Researcher: A tyrosine on a loop near the N terminus marks this site on eukaryotic translation initiation factor 4E from Tubulinosematidae, beside a helical face rich in leucine and lysine.

The target is: MPCAMDGQYLLQTPWTFWYDCKVKKNATHEEWQDSLHKIATVTDVPTLLYALENIEPLDSWPVSSNLHIFREDIKPAWEDKYNVGGGKWIFEVVRGDDSLDIQEVWKKTVSLCISENIPDELICGVVFSPRRVVNRFSIWTCEKSDSVLNIGKMWKDLVGSEKYADFYFRSNREQLEGGQYWNKNLFTV

The starting minibinder is: MIKFNPNGNYKLSSKELFFILFLYVADYDEKEAKEILKSADVLDDEEREIVLEVFKVVQKFKK

Predicted structure:
């Protein structure tokens, strides 16, 4: 009699886990890329969930580190061809605020993205970014047009926080190139 | 009815993936998951069976 896992329940597409850690202040782009590490690529639901449960607790991650989960073949860097013309939805939670469980936020965010419930493979990846004051969650997209609005609305509904209701979208390229409008929000939901 | 294909992998649909992951993250037990799936009109009966089967398998990863 076959076991329950004989059919191995596959994701629509493979996803790769990456991390990076702060190397030093003023690190060059090349130094940052050298700090970027691939953890694993997952192709099925059991392996995905095992990985999610076995990553170190999010509150133990060093400030200025990042945890990335991106589609296979998309590097978690703005210059990747799928990221360069796109942007990211951003959601932030004050560190230490127990009114919202960041582990639950992360699992919800990953679930929204990996389920492929958003058409046209618009989602490129997701990032958890602990910073000095806030924990930042990001959903990276390959486009920055009105097509991304539903992602933000669905994400806001899924998180469901009354206290933390600011979900905003920024271009990857504009943010990195600088200029007069350094943190311009293209959309807010 | 038995849905397993002993010689092949089953690629989950987006609807199946979403429900499996949602039920898992929401921390439902099997009884609660069955009740939710019965009322999920967007799933057909075959999809509900697959979702429940995968959900049962992955419950062991909960801490």
């Amino acid at each position: 009699m076959p076991c329950a896992m004989d059919g191995q329940y596959l994701l629509q597409t493979p996803w790769t886990f990456w991390y990076d850690c702060k190397v030093k202040k003023n690190a060059t782009h090349e130094e940052w890329q050298d700090s970027l590490h691939k953890i694993a690529t997952v192709t099925d639901v059991p392996t995905l969930l095992y990985a999610l449960e076995n990553i170190e607790p999010l509150d133990s991650w060093p400030v200025s580190s990042n945890l990335h989960i991106f589609r296979e073949d998309i590097k978690p860097a703005w210059e990747d061809k799928y990221n360069v013309g796109g942007g990211k939805w951003i959601f932030e939670v004050v560190r230490g605020d127990d009114s919202l469980d960041i582990q639950e936020v992360w699992k919800k965010t990953v679930s929204l993205c990996i389920s492929e419930n958003i058409p046209d493979e618009l989602i490129c990846g997701v990032v958890f970014s602990p910073r000095r004051v806030v924990n930042r969650f990001s959903i990276w997209t390959c486009e920055k047009s009105d097509s991304v609005l539903n992602i933000g609305k669905m994400w806001k509904d899924l998180v469901g926080s009354e206290k933390y209701a600011d979900f905003y979208f920024r271009s990857n390229r504009e943010q990195l190139e600088g200029g007069q409008y350094w943190n311009k929000n293209l959309f807010t939901v | 009815m038995i849905k397993f294909n002993p010689n092949g992998n089953y690629k989950l649909s987006s609807k199946e993936l979403f429900f499996i992951l949602f039920l898992y993250v929401a921390d439902y037990d099997e009884k609660e998951a069955k009740e939710i799936l019965k009322s999920a009109d967007v799933l057909d009966d075959e999809e509900r069976e697959i979702v429940l089967e995968v959900f049962k398998v992955v419950q062991k990863f909960k801490k």

Modeller: Every structure and binding effect here is a computed prediction, with no laboratory measurement behind it.

Researcher: The first binder mutant is Val58Leu/Lys63Arg. In helix 3, Val58 touches target Pro46 and Leu49, while terminal Lys63 hydrogen-bonds to the target's Glu53 backbone. How does it fare?

Modeller: It is far inferior by the score, with no reliable binding mode. Both edits are conservative, and the old contacts don't explain the loss.

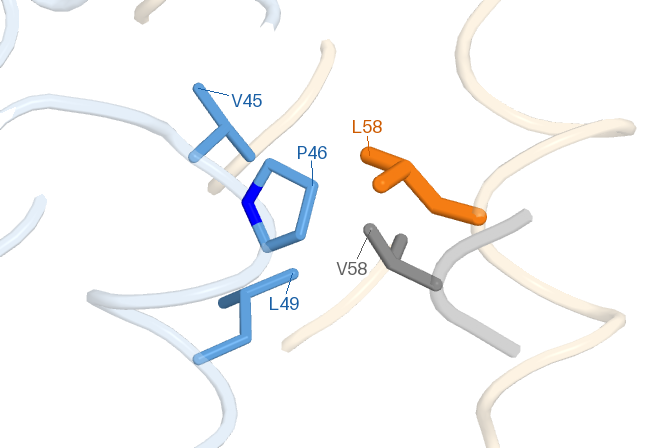
Val58Leu near target Pro46 and Leu49, with the old side chain gray, the new orange and target residues blue, as in every close-up. Throughout, dashed lines are the polar contacts of just the one model drawn; the text counts only contacts that most of the models share.

Researcher: And Asn9Ala/Leu12Glu/Phe61Thr? Loop residues Asn9 and Leu12 both meet target Leu10, Leu12 also touches target Tyr9 and Val45, and Phe61 lies against target Pro46 and Tyr50.

Modeller: It underperforms badly in silico and cannot be placed with confidence. A charge beside hydrophobic partners and a lost aromatic ring are both plausible costs.

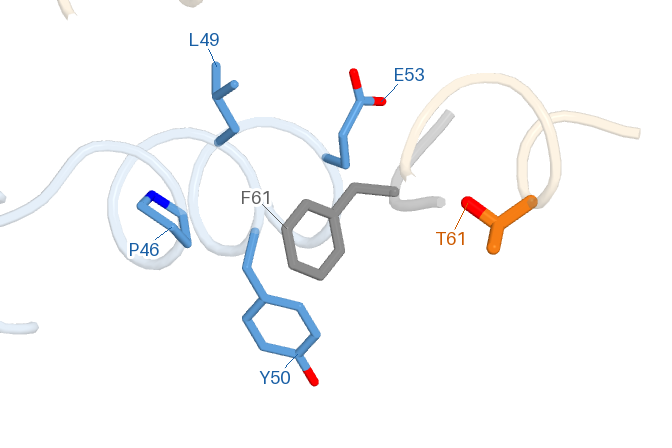
Phe61Thr, overlaid on the earlier pose, near target Pro46 and Tyr50.

Researcher: Ser14Pro/Val25Leu changes both ends of helix 1. Ser14 hydrogen-bonds to the backbone of target Ser115 and Glu116, and Val25 touches target Lys107 and Lys108.

Modeller: The pair is predicted to be very harmful. No dependable pose emerges, so the cause stays open.

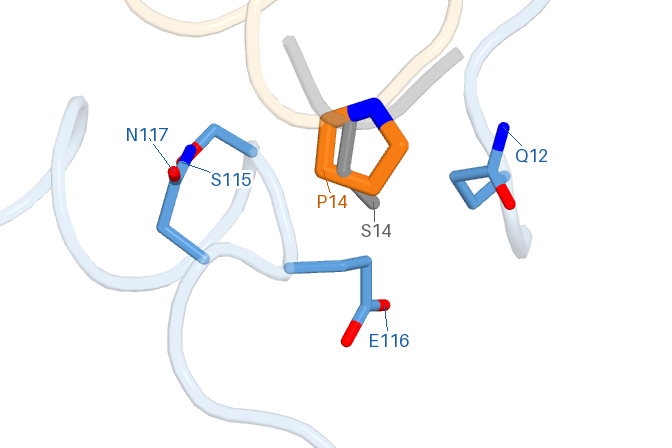
Ser14Pro near target Ser115, Glu116 and Asn117.

Researcher: What about Leu12Tyr/Leu17Ala/Ile50Phe? Leu12 sits against target Tyr9 and Val45, Leu17 against target Leu11 and Ser115, and Ile50 has no lasting target contact.

Modeller: By the score it is greatly inferior, and its placement is uncertain. Larger rings might crowd the interface or the binder's own core.

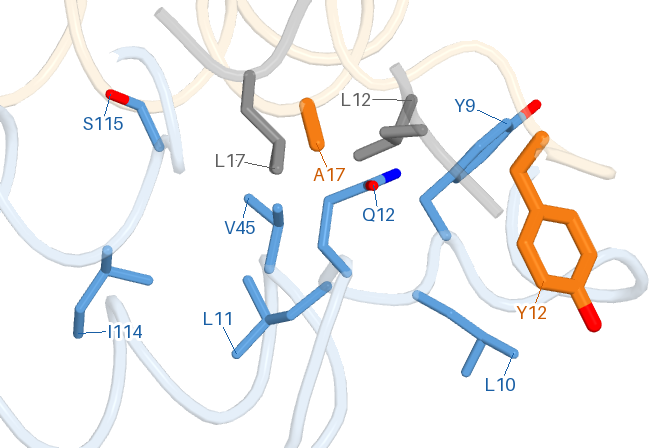
Leu12Tyr/Leu17Ala, overlaid on the earlier pose, near target Tyr9, Val45 and Ser115.

Researcher: Leu12Phe/Val54Ala/Phe61Met alters both Leu12 and Val54, which share target Tyr9 and Val45, plus the ring beside target Pro46.

Modeller: This heavily underperforms in silico, without a trustworthy pose. All the new residues are hydrophobic, so shape may matter as well as polarity.

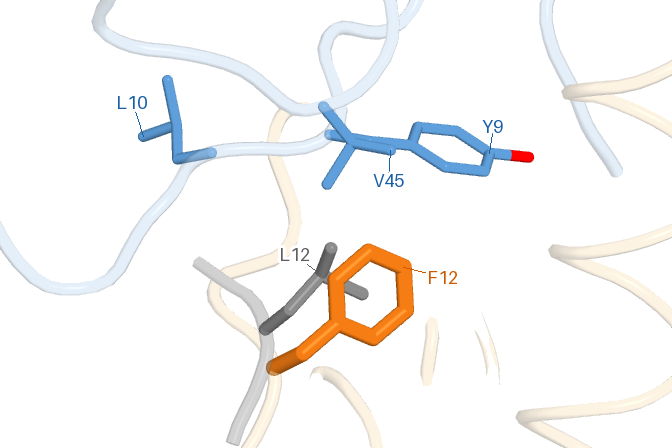
Leu12Phe near target Tyr9, Leu10 and Val45.

Researcher: Then Leu17Ser/Tyr24Leu/Val54Trp? Leu17 touches target Leu11 and Ser115, and Val54 target Tyr9 and Val45. Tyr24 lies on target Leu49 and hydrogen-bonds to target Glu53.

Modeller: Great harm is predicted, and the binder finds no clear position. Leucine cannot replace tyrosine's hydrogen bond, and tryptophan may be too bulky.

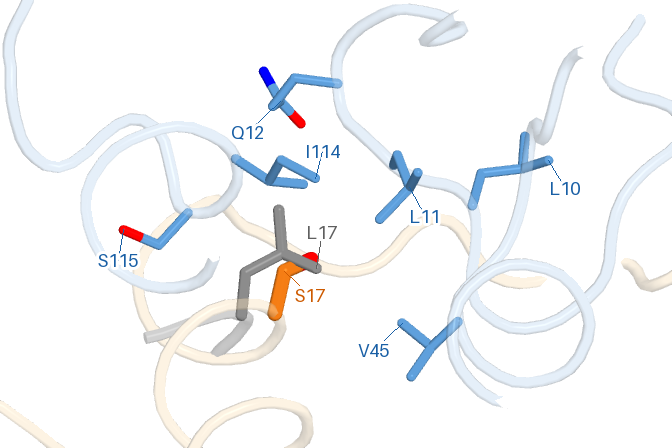
Leu17Ser near target Leu11 and Ser115.

Researcher: Take Ser14Pro/Lys15Asn/Val57Lys. Ser14 bonds to the target backbone at Ser115 and Glu116, Lys15 has no steady partner, and Val57 touches target Met5.

Modeller: It outperforms the start in silico and becomes the best design so far. Pro14 rests against target Gln12, Glu116 and Asn117, Asn15 hydrogen-bonds to that asparagine, and Lys57 still reaches target Met5. Proline suits a helix's first turn and may steady it, though no edit is isolated.

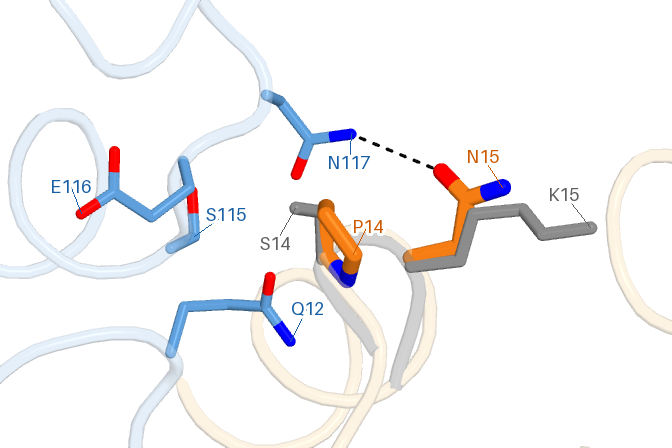
Ser14Pro/Lys15Asn near target Gln12, Glu116 and Asn117.

Researcher: On that background, what does Val25Leu/Ser39Lys do? Val25 touches target Lys107, and Ser39, in helix 2, has no regular target contact.

Modeller: It is much inferior by the score. Yet Leu25 reaches target Leu52 and adds a backbone hydrogen bond to target Lys107, while Lys39 stays unengaged. These contacts don't account for the drop.

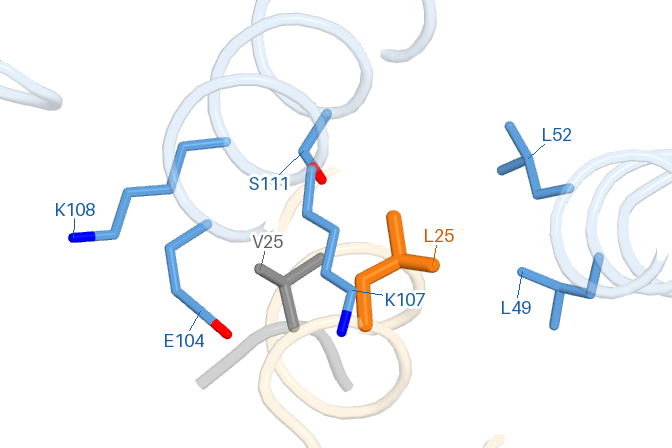
Val25Leu near target Leu52 and Lys107.

Researcher: And Val25Leu/Ala26Phe/Ser39Lys? Of the old residues, only Val25 steadily meets the target, at Lys107.

Modeller: This combination is predicted to be helpful, and all three edits carry forward. Phe26 settles against target Glu104, Lys107 and Lys108, and binder Phe18 gains target Ser111 and Leu112. Only Ala26Phe separates this mutant from the previous one, so it earns the credit. Its ring probably covers the nonpolar stems of those charged side chains.

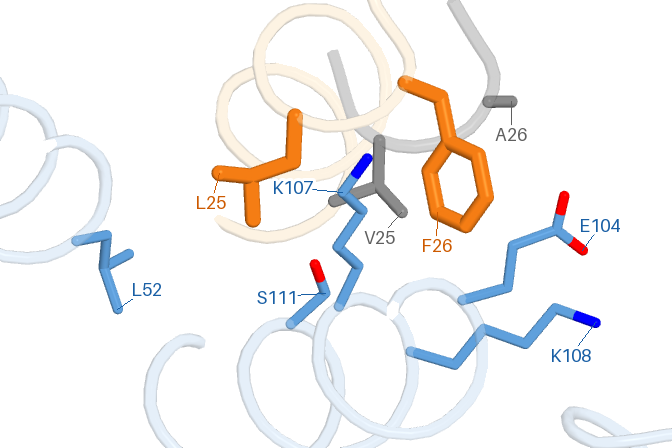
Val25Leu/Ala26Phe near target Leu52, Glu104, Lys107 and Lys108.

Researcher: Next is Leu17Arg/Leu25Met/Asp27Ala. Leu17 meets target Leu11 and Ser115, Leu25 target Leu52 and Lys107, and loop residue Asp27 just grazes that lysine.

Modeller: It severely underperforms the best design so far in silico, with no credible pose. A long, charged arginine may fit poorly beside the target leucine.

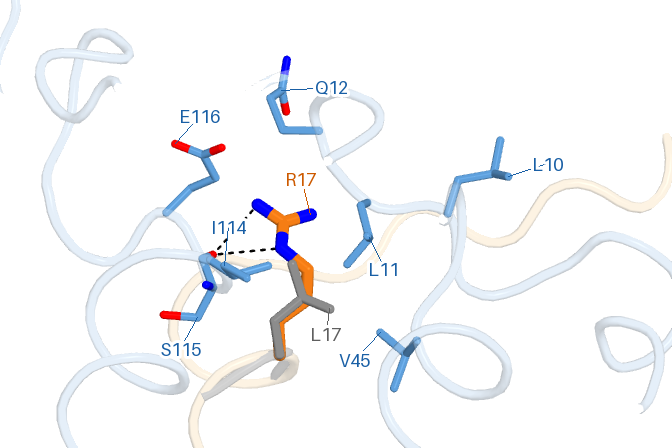
Leu17Arg near target Leu11 and Ser115.

Researcher: How about Pro14Leu/Phe22Val? Pro14 lies against target Glu116 and Asn117, and Phe22 brushes target Lys108 and Ser111.

Modeller: The score rates it far inferior. Leu14 keeps target Glu116 and a backbone bond to target Asn117, and Val22 skims target Ser111. So little changes that the cost may lie within the binder, in lost rigidity or aromatic packing.

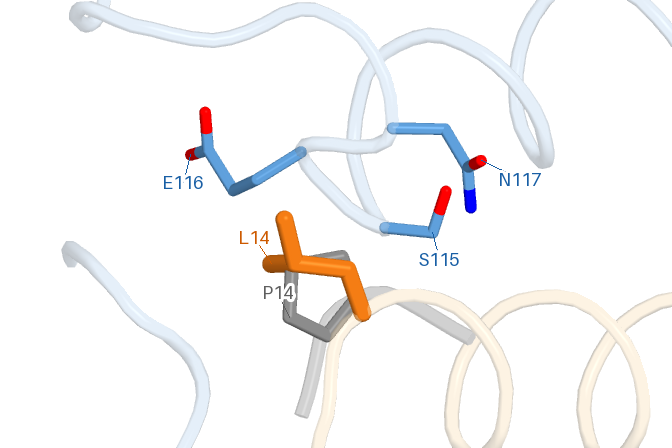
Pro14Leu near target Glu116 and Asn117.

Researcher: Phe22Ile/Leu25Lys replaces that lightly engaged ring and the leucine beside target Leu52 and Lys107.

Modeller: It is predicted to be strongly harmful, leaving the pose unresolved. Lysine would bring positive charge near the target's own lysines, although the missing ring could also matter.

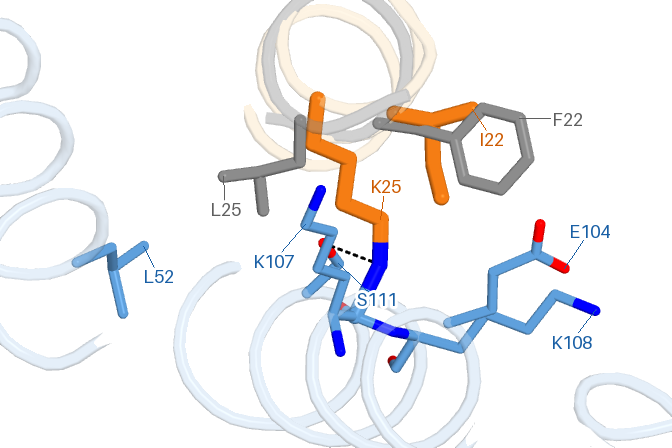
Phe22Ile/Leu25Lys near target Leu52, Lys107 and Lys108.

Researcher: What of Leu17Trp/Tyr24Ala/Lys63Tyr? Leu17 touches target Leu11 and Ser115, Tyr24 target Leu49 and Glu53, and Lys63 target Glu53 and Asn54.

Modeller: In silico it underperforms by a wide margin. The binder shifts, with Trp17 reaching target Tyr9 and Val45. Ala24 and Tyr63 lose their predecessors' hydrogen bonds, to target Glu53 and Asn54 respectively. Added bulk and lost polar anchors may both contribute.

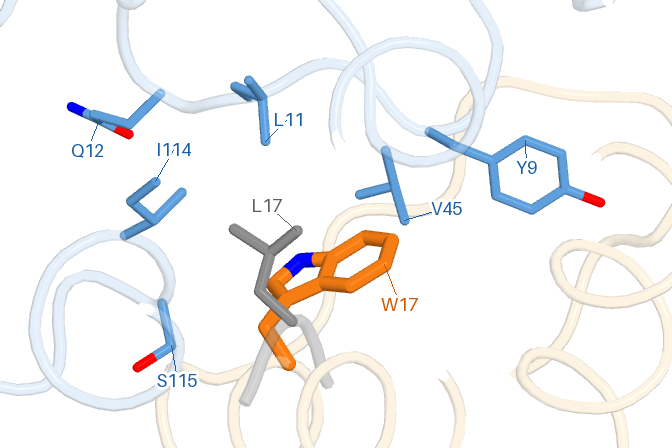
Leu17Trp near target Tyr9, Val45 and Ser115.

Researcher: Consider Leu17Gln/Phe18Val/Phe61Met. Leu17 meets target Leu11 and Ser115, Phe18 covers target Ser111, Leu112 and Leu158, and Phe61 now touches target Pro2.

Modeller: That mutant is markedly inferior by the score and has no settled placement. Valine is probably too short to span the patch under Phe18, but the edits cannot be separated.

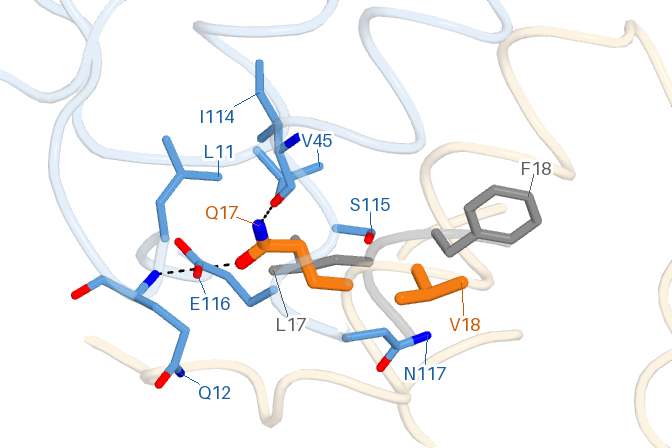
Leu17Gln/Phe18Val near target Leu11 and Ser115.

Researcher: And Leu17Thr/Val58Leu? Leu17 still sits by target Leu11 and Ser115, and Val58 now touches only target Leu49.

Modeller: It is superior by the score and becomes the best design so far. Thr17 keeps target Ser115, Leu58 spans target Pro46 and Leu49, and binder Leu12 and Leu21 gain target Val45. The hydrophobic face may seat more closely. Either edit could be responsible, and the first mutant, which also carries Val58Leu, shows how much context matters.

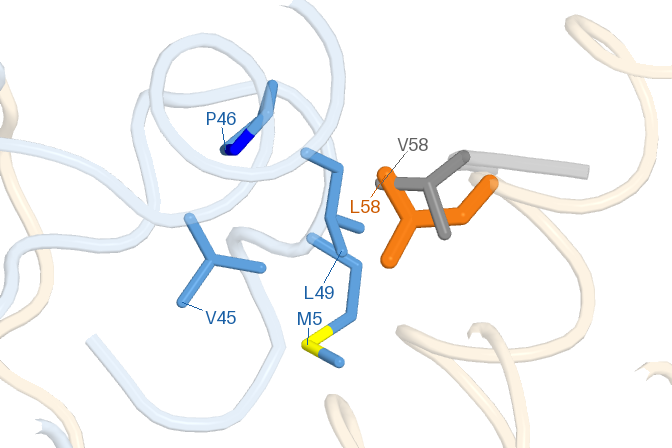
Val58Leu near target Val45, Pro46 and Leu49.

Researcher: What does Pro14Phe/Lys57Leu/Leu58Ala do? Pro14 meets target Gln12, Glu116 and Asn117, Lys57 touches target Met5 and hydrogen-bonds to target Tyr9, and Leu58 covers target Pro46 and Leu49.

Modeller: The predicted harm is large. Phe14 loses the backbone bond to target Asn117, Leu57 loses target Tyr9, and Ala58 hardly reaches target Leu49. Those losses together probably explain it.

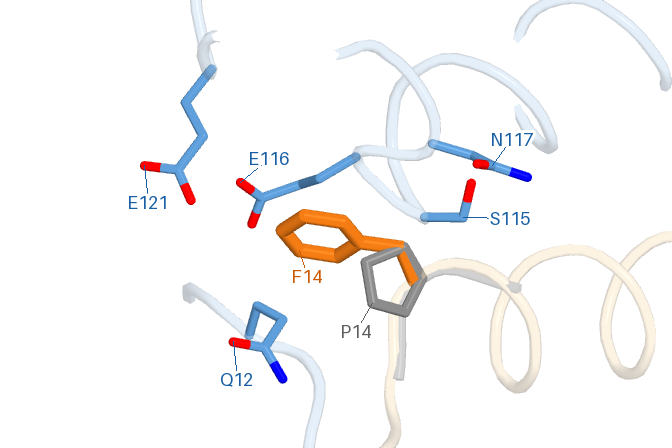
Pro14Phe near target Gln12, Glu116 and Asn117.

Researcher: Which design is best overall?

Modeller: The one carrying Ser14Pro/Lys15Asn/Leu17Thr/Val25Leu/Ala26Phe/Ser39Lys/Val57Lys/Val58Leu. It is far superior to the start by the score, with a confidently predicted interface.

Its sequence is: MIKFNPNGNYKLSPNETFFILFLYLFDYDEKEAKEILKKADVLDDEEREIVLEVFKKLQKFKK

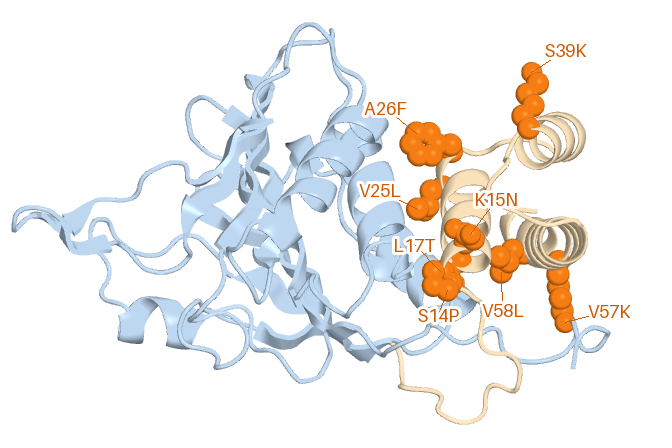
The final complex, with the target pale blue, the binder pale orange and side chains that differ from the start as orange spheres.

Researcher: So what does this target want from a binder?

Modeller: The predictions favor a loop whose Tyr10 and Leu12 pair with the backbone of target Leu10 and lie against target Tyr9. Along helix 1, they favor proline at 14, compact threonine at 17, an aromatic at 18 over target Leu112, leucines at 21 and 25 by target Leu49, and tyrosine at 24 bonding to target Glu53. The best-isolated gain is phenylalanine at 26, against target Lys107 and Lys108. In helix 3, they favor Lys57 reaching target Tyr9 and Leu58 covering target Pro46 and Leu49.

They disfavor charge at binder positions 12, 17 and 25, bulky rings at 12, 17 and 54, and trimming Phe18, Phe22, Tyr24 or Leu58. Those warnings come from combined edits, so each is tentative.